Our target is the damage-inducible protein DinB from Chloroflexota.

Target sequence: MEAFLNPEYFNRLYDYNYWAHRRVWDCVMELNPEEFETDLDYSIGSIRTQVIHTMGVEHWWITFLSEGILSFLDIEDYPNRTVIRDKWDEIEAYVRGYIQSLTPAELDREVKPPFWEDHERPVKVWEALLQVANHSTDHRAQTLAGLHRLGAPTVGQDSLDYISDETALCNS

Starting binder: SKAALRALLEEYADMMKWQLSFLPDDELRSVERQARDALDNDAPEEEDERLAKLAAKVIRRVFKEMSAQGI

Co-folded model of the target and the binder:
């Protein structure tokens, strides 16, 4: 279990996560408002719903890990990309602050959301952080598929592209 | 207890609204709305046991969906 107690790994993982997010976000910004809200009849609806869901899962997990409280966004508060971007910039700063504060002891800390059933085991902070990043990658892929279905430009999110980006690799 | 179930439904109201925004299940949304309406209107005591069971069912289903889907 000690192999997963490396704060530097999670610092790089989340830096990648936001690098990939911003690349996909640039494509989302090219949509007209009608395209942004079109129900694609797949997964969780429109591009708007996809990005709010991704942001909100990131938000509630990190708030729970960092402060021990539950905080859920309300999709009705996020009608357009300007409001979403402003909130997500705020969330990113909060998340990066928590990630930068990680220690091996924090990564090994056990947590359990209070709405989980009694028989479910607690998870380690590192397990939750991996879940959040994996979930974000999954929903970015779904967002890219939705963009393609709309006839919009898309972009790659390969982690090897992030690794070869000198600016991202020098961020330490 | 019924009072404890009502307290839990109120505590998780934001979570349920959040999660239900992404589920394509109109029946579950209707059940959640009924439970929320009962809380907002202080349903008569004769309805309290039924509403507590409804609230517990909604909470349990939302928890299950959040766990199962990773959404």
């Amino acid at each position: 279990m000690e192999a997963f107690l490396n704060p530097e790994y999670f610092n790089r993982l989340y830096d990648y996560n936001y690098w990939a997010h911003r690349r996909v976000w640039d494509c989302v910004m090219e949509l007209n408002p009608e395209e942004f809200e079109t129900d694609l009849d797949y997964s969780i609806g429109s591009i708007r719903t996809q990005v709010i869901h991704t942001m909100g899962v990131e938000h509630w997990w990190i708030t729970f890990l960092s402060e021990g409280i539950l905080s859920f966004l309300d999709i009705e508060d996020y009608p357009n990309r300007t409001v979403i971007r402003d909130k997500w910039d705020e969330i990113e700063a909060y998340v990066r602050g928590y990630i930068q504060s990680l220690t091996p002891a924090e990564l090994d800390r056990e947590v359990k959301p209070p709405f989980w059933e009694d028989h479910e085991r607690p998870v380690k902070v590192w397990e939750a952080l991996l879940q959040v990043a994996n979930h974000s990658t999954d929903h970015r892929a779904q967002t890219l598929a939705g963009l393609h279905r709309l006839g919009a430009p898309t972009v790659g999110q390969d982690s090897l592209d992030y690794i070869s980006d000198e600016t991202a690799l020098c961020n330490s | 207890s019924k009072a404890a179930l009502r307290a839990l439904l109120e505590e998780y109201a934001d979570m349920m609204k959040w999660q239900l925004s992404f589920l394509p299940d109109d029946e579950l949304r209707s059940v959640e709305r009924q439970a929320r309406d009962a809380l907002d209107n202080d349903a008569p005591e004769e309805e309290d046991e039924r509403l507590a069971k409804l609230a517990a069912k909604v909470i349990r289903r939302v928890f299950k969906e959040m766990s199962a889907q990773g959404i």

Every structure and every verdict on binding here is computed, not measured.

The first trial puts A52→S + F63→E into the binder's third helix. A52 has no lasting contact with the target, while F63 rests against the target's F115. The pair is predicted to weaken binding greatly, so the starting design remains our incumbent, the best so far and the basis for the next trial. The variant cannot be placed reliably on the target. Losing an aromatic contact may matter in this setting, or serine may destabilize the helix, but we cannot separate the two.

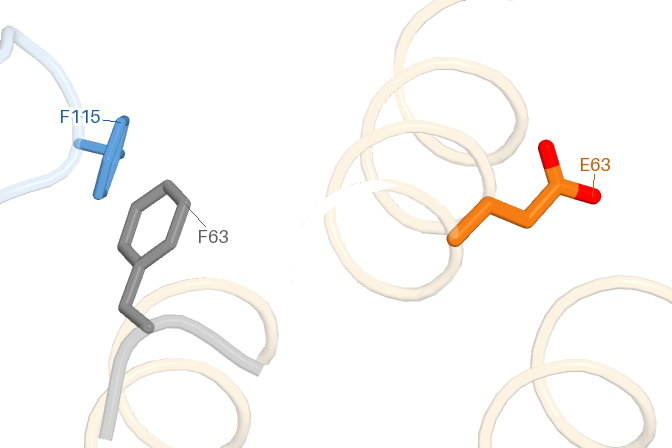
F63→E is overlaid on the earlier pose near the target's F115, with the old side chain gray, the new one orange and the target blue. These views use one predicted model apiece and draw its polar contacts as dashes; some don't hold up in repeat predictions, and the text doesn't count them.

Trial two moves to the first helix with Y12→S + F22→N. Y12 lies against the target's L70, P114 and F115, and F22 against its I44, T49 and H53. Predicted affinity is lower. No dependable arrangement emerges, though two small polar side chains would presumably leave bare much of the surface that the rings cover.

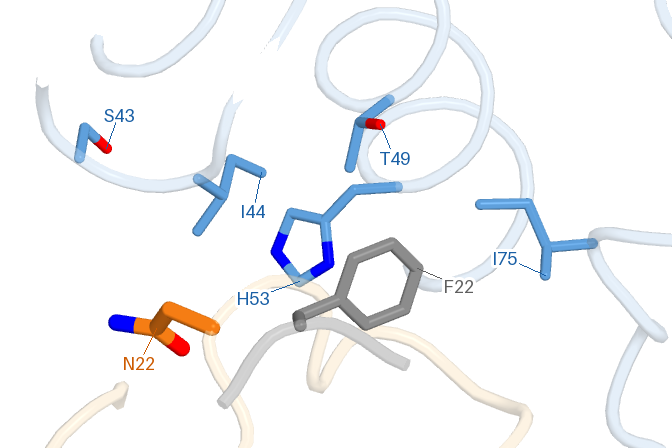
F22→N is overlaid on the earlier pose near the target's I44, T49 and H53.

Trial three is F63→T + I71→Q. F63 touches the target's F115, and I71, at the tip of the binder's tail, leans on the target's H53 and makes a backbone hydrogen bond to it. This is predicted to diminish binding sharply. The new contacts are uncertain, but both mutations make a hydrophobic contact residue polar, and either could be costly.

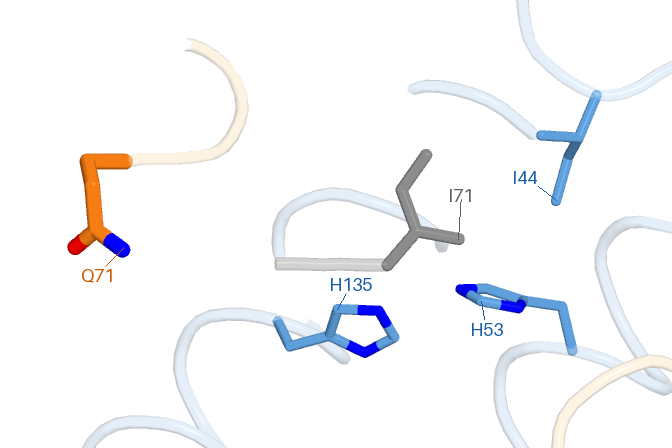
I71→Q appears on the earlier pose with the target's I44, H53 and H135.

In trial four we have D14→S + G70→H. D14, in the first helix, only grazes the target's F72, and G70, in the tail, makes a backbone hydrogen bond to the target's H135. The pair is predicted to boost binding greatly, and both mutations pass into a new incumbent.

The backbone bond from position 70 now goes to the target's S43, and the binder's I71 comes off the target's H53 and lies against its I44. In the first helix, E11 gains contact with the target's L70, and Y12 gains hydrogen bonds to the backbone of its P114 and F115. Replacing a flexible glycine may settle the tail, while removing an aspartate may ease repulsion from the target's acidic D74 and E76. Neither mutation can claim the credit alone.

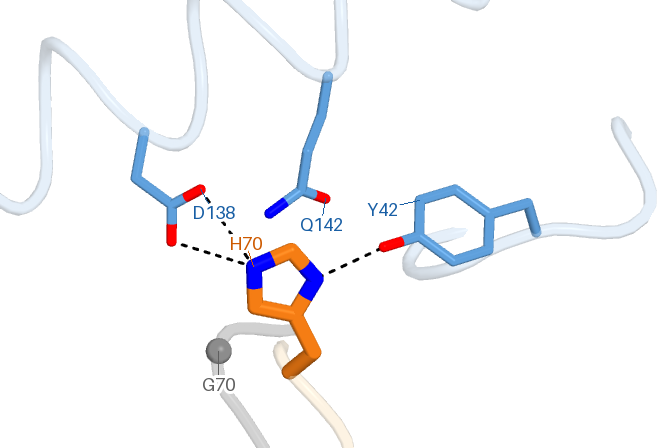
G70→H is shown near the target's Y42, D138 and Q142, with the old binder overlaid on the new pose.

Trial five takes us to the third helix for A56→I + K64→P. A56 sits against the target's F115, and K64 forms salt bridges with its E117 and E120. Predicted affinity is much lower, and the model finds no convincing fit. Proline cannot keep those bridges and tends to break helices, while isoleucine may be too bulky for alanine's place.

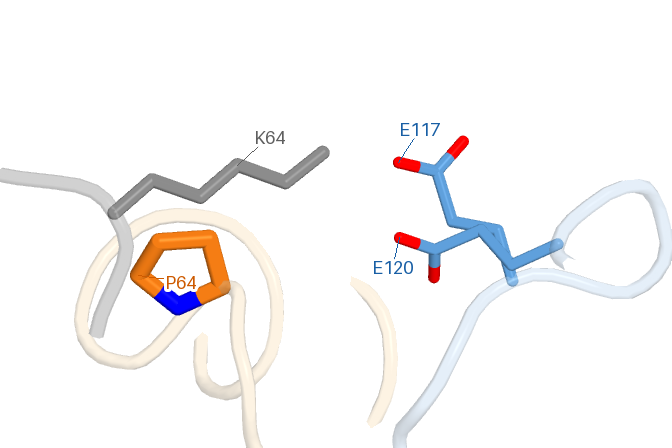
K64→P is drawn on the earlier pose beside the target's E117 and E120.

Trial six combines R60→I + I71→V. R60, in the third helix, lies along the target's W116 and pairs with its E120, while I71 touches its I44. These mutations are predicted to weaken binding severely. We have no trustworthy structure, but isoleucine cannot form a salt bridge, and the shorter valine may loosen the tail's hold.

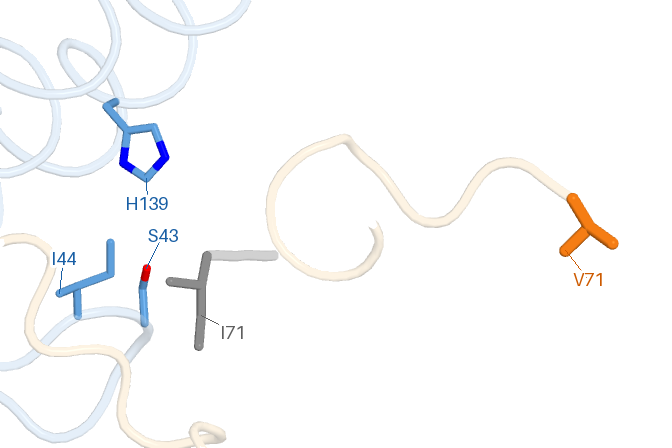
I71→V is set on the earlier pose among the target's S43, I44 and H139.

Next is trial seven, Y12→V + R60→K. Y12 contacts the target's L70 and F115 and hydrogen-bonds to the backbone of its P114 and F115, while R60 meets its W116 and E120. The result is a far lower predicted affinity, with the binder's placement unresolved. Valine has neither tyrosine's ring nor its hydroxyl, which is a plausible cause. Lysine keeps the positive charge, but we cannot tell whether it is an adequate substitute for arginine.

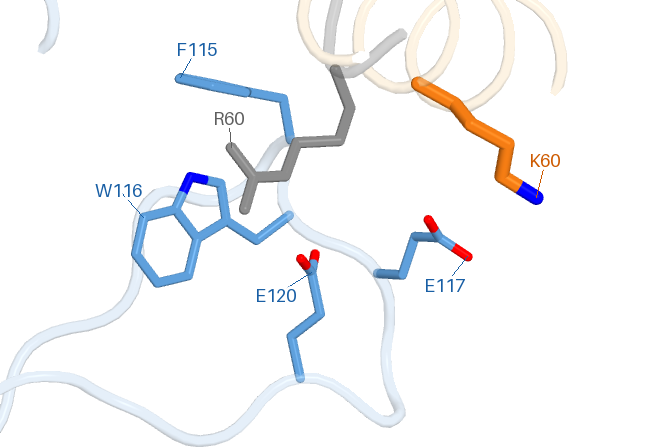
R60→K is overlaid on the earlier pose near the target's F115, W116, E117 and E120.

Trial eight brings in two aromatic rings, K64→F + I71→Y. K64 pairs with the target's E117 and E120, and I71 rests on its I44. The combination is predicted to diminish binding greatly. No clear complex forms in the model. Phenylalanine probably offers the glutamates little in place of a positive charge, and tyrosine may not fit where isoleucine does.

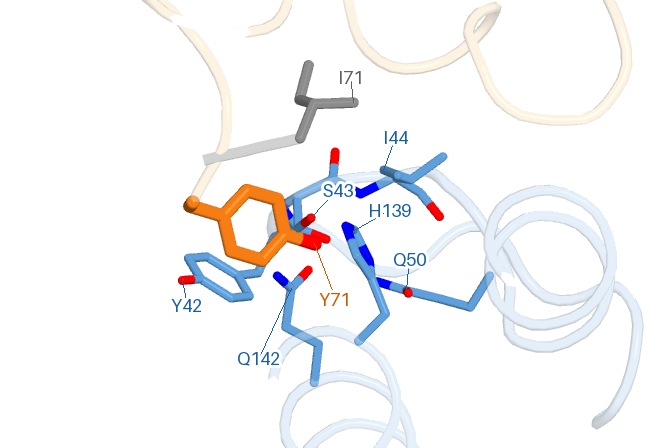
I71→Y appears on the earlier pose with target residues including S43, I44 and H139.

For trial nine, consider E11→M + A56→G. E11 touches the target's L70, and A56 its F115. Predicted affinity comes out much lower.

Here we can see the binder shift. M11 lies against the target's F72 and F115, while G56 scarcely reaches F115. The binder's S14 gains a hydrogen bond to the backbone of the target's L73, and its K17 and W18 settle against the target's E76 and I44, respectively. But the binder's Y12 loses both its contact with the target's L70 and its hydrogen bonds to the target's backbone. The new contacts apparently do not make up for dislodging that tyrosine and removing alanine's helix-favoring methyl group.

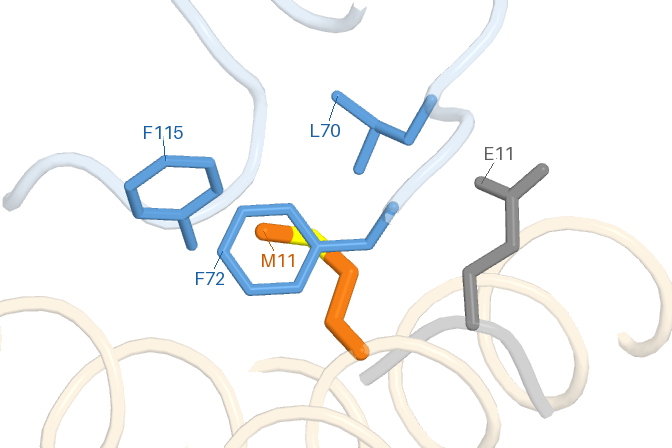
E11→M is shown near the target's L70, F72 and F115, with the old binder overlaid on the new pose.

Trial ten is S21→A + I59→M. S21, in the first helix, touches the target's I75, and I59, in the third, its F115. Together they are predicted to weaken binding markedly. There is no reliable geometry to inspect, and the old contacts do not explain so large a loss from such mild substitutions.

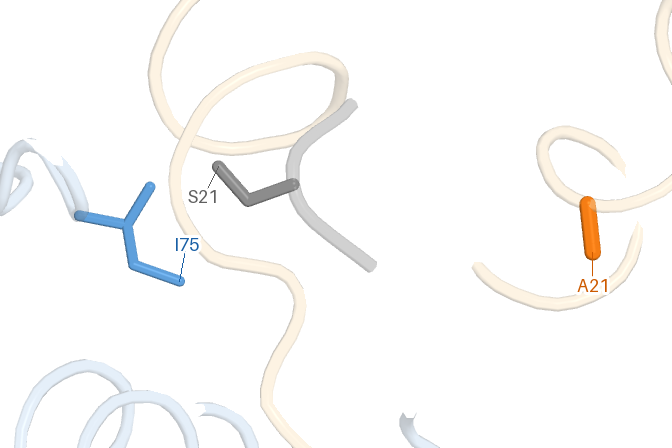
S21→A is drawn on the earlier pose beside the target's I75.

In trial eleven, M15→R + R60→V, the methionine starts out against the target's F72 and F115, and the arginine against its W116 and E120. Predicted affinity is far lower, and the variant's position is uncertain. The likely trouble is that a charge arrives between two hydrophobic rings while another disappears from beside a glutamate.

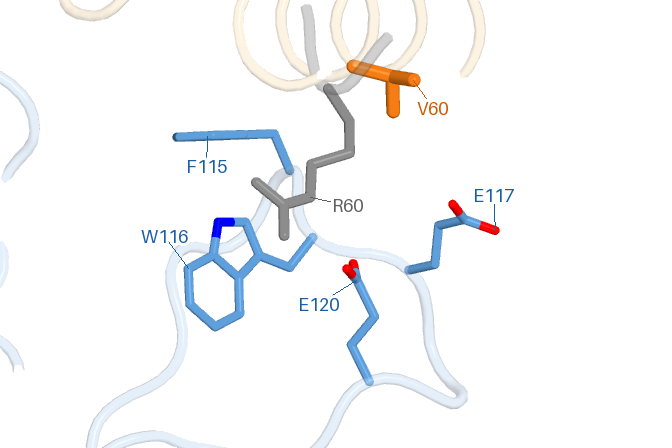
R60→V is set on the earlier pose among the target's F115, W116, E117 and E120.

Trial twelve gives us D37→A + F63→E. D37, in the second helix, makes no consistent contact, while F63 in this incumbent touches the target's W60 and F115. The pair is predicted to strengthen binding, and both mutations are carried forward in a new incumbent.

A37 still has no regular partner, and E63 keeps the contact with the target's F115 but not its W60, so the contacts do not explain the gain. Alanine may stabilize the second helix, and glutamate may pair with the binder's own R60. Recall that F63→E is also part of trial one. The loss there may therefore reflect A52→S or the different background, which is why we hesitate to judge a mutation from a single pairing.

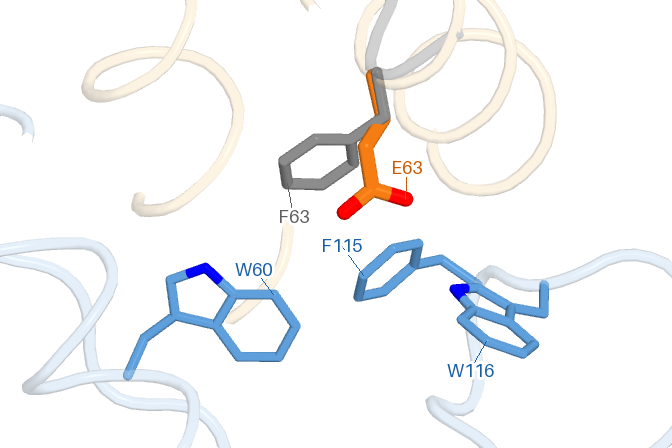
F63→E is shown with the target's W60, F115 and W116.

Trial thirteen is E11→K + M66→H. E11 lies against the target's L70, and M66, in the third helix, just brushes its H53. This is predicted to diminish binding steeply, and it leaves no credible view of the new contacts. Reversing the charge at position 11 may disturb the first helix, or histidine may suit the third helix less well than methionine.

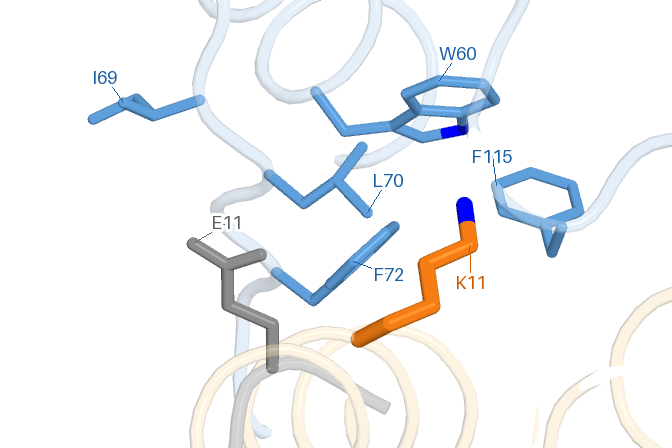
E11→K is overlaid on the earlier pose near target residues including L70, F72 and F115.

Trial fourteen changes the first helix with E11→M + W18→L. E11 touches the target's L70, while W18 spreads across its I52, H53, G56, F72 and L73. We get a much lower predicted affinity and no settled placement. Leucine is hydrophobic, but probably too small to fill the space over the target's glycine as tryptophan does. Since E11→M also appears in trial nine, it may share the blame.

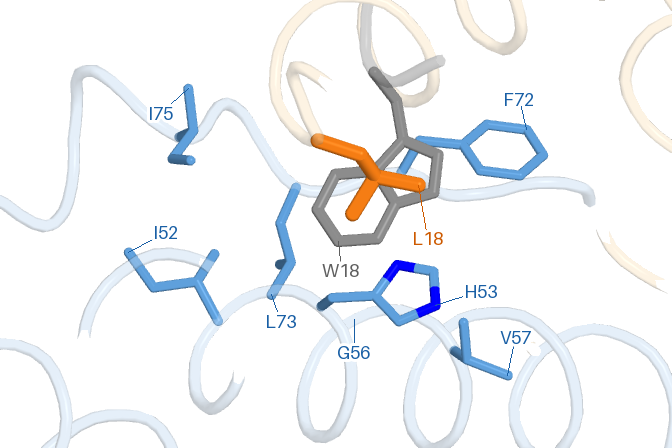
W18→L appears on the earlier pose with target residues including I52, H53, G56, F72 and L73.

Now take trial fifteen, F22→Y + R60→E. F22 sits among the target's I44, T49 and H53, and R60 meets its W116 and E120. The pair is predicted to weaken binding drastically. Without a firm structure we can only infer why: glutamate would turn a salt bridge into a repulsion, and tyrosine's hydroxyl may crowd the site around the ring.

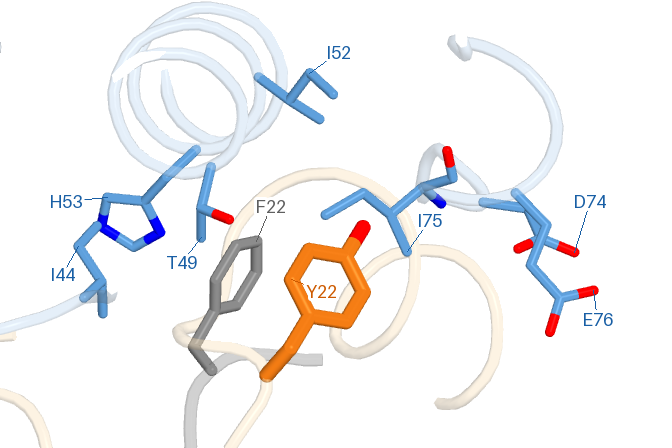
F22→Y is drawn on the earlier pose near target residues including I44, T49, H53 and I75.

Trial sixteen is S14→D + I71→R. S14 lightly touches the target's F72, and I71 rests on its I44. Predicted affinity is far lower, with no interface we can trust. Restoring aspartate may bring back repulsion from the target's acidic residues, and arginine seems a poor partner for a hydrophobic isoleucine.

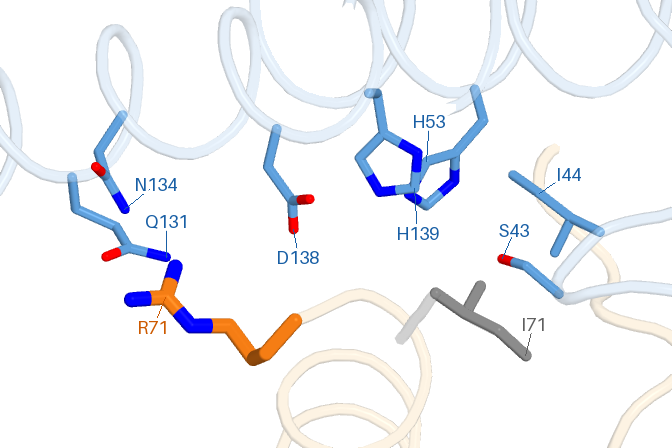
I71→R is set on the earlier pose among target residues including S43, I44, H53 and D138.

The best design overall is thus the incumbent from trial twelve, carrying D14→S + D37→A + F63→E + G70→H. Its predicted affinity is far higher than the starting binder's, and its interface is modelled with confidence.

Final binder: SKAALRALLEEYASMMKWQLSFLPDDELRSVERQARAALDNDAPEEEDERLAKLAAKVIRRVEKEMSAQHI

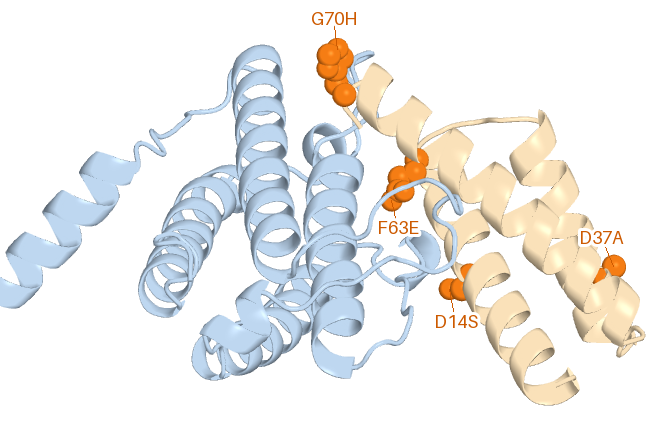
The whole final complex shows the target in pale blue and the binder in pale orange, with side chains that differ from the start as orange spheres.

So what does this target want from a binder? The mutations all come in pairs, so the preferences of single positions remain inferences. On the binder's first helix, the predictions favor large hydrophobic side chains: W18 over the target's G56 and its neighbors, F22 by its I44, T49 and H53, and M15 against its F72 and F115. The binder's Y12 supplies both a ring and hydrogen bonds to the target's backbone. Around these, the favored binder keeps E11 on the target's L70, a neutral S14, a small S21 by the target's I75, and a positive K17 facing its D74 and E76.

On the third helix, the predictions favor A56 and I59 against the target's F115, with glutamate tolerated at position 63. They also favor positive charges, R60 by the target's W116 and E120 and K64 by its E117 and E120. In the tail, they favor H70, with backbone hydrogen bonds to the target's S43 and Q142, and I71 against its I44. They argue against shrinking the first helix's aromatic residues, putting charge at binder positions 15 or 71, giving up the salt bridges, and placing proline or glycine in the third helix.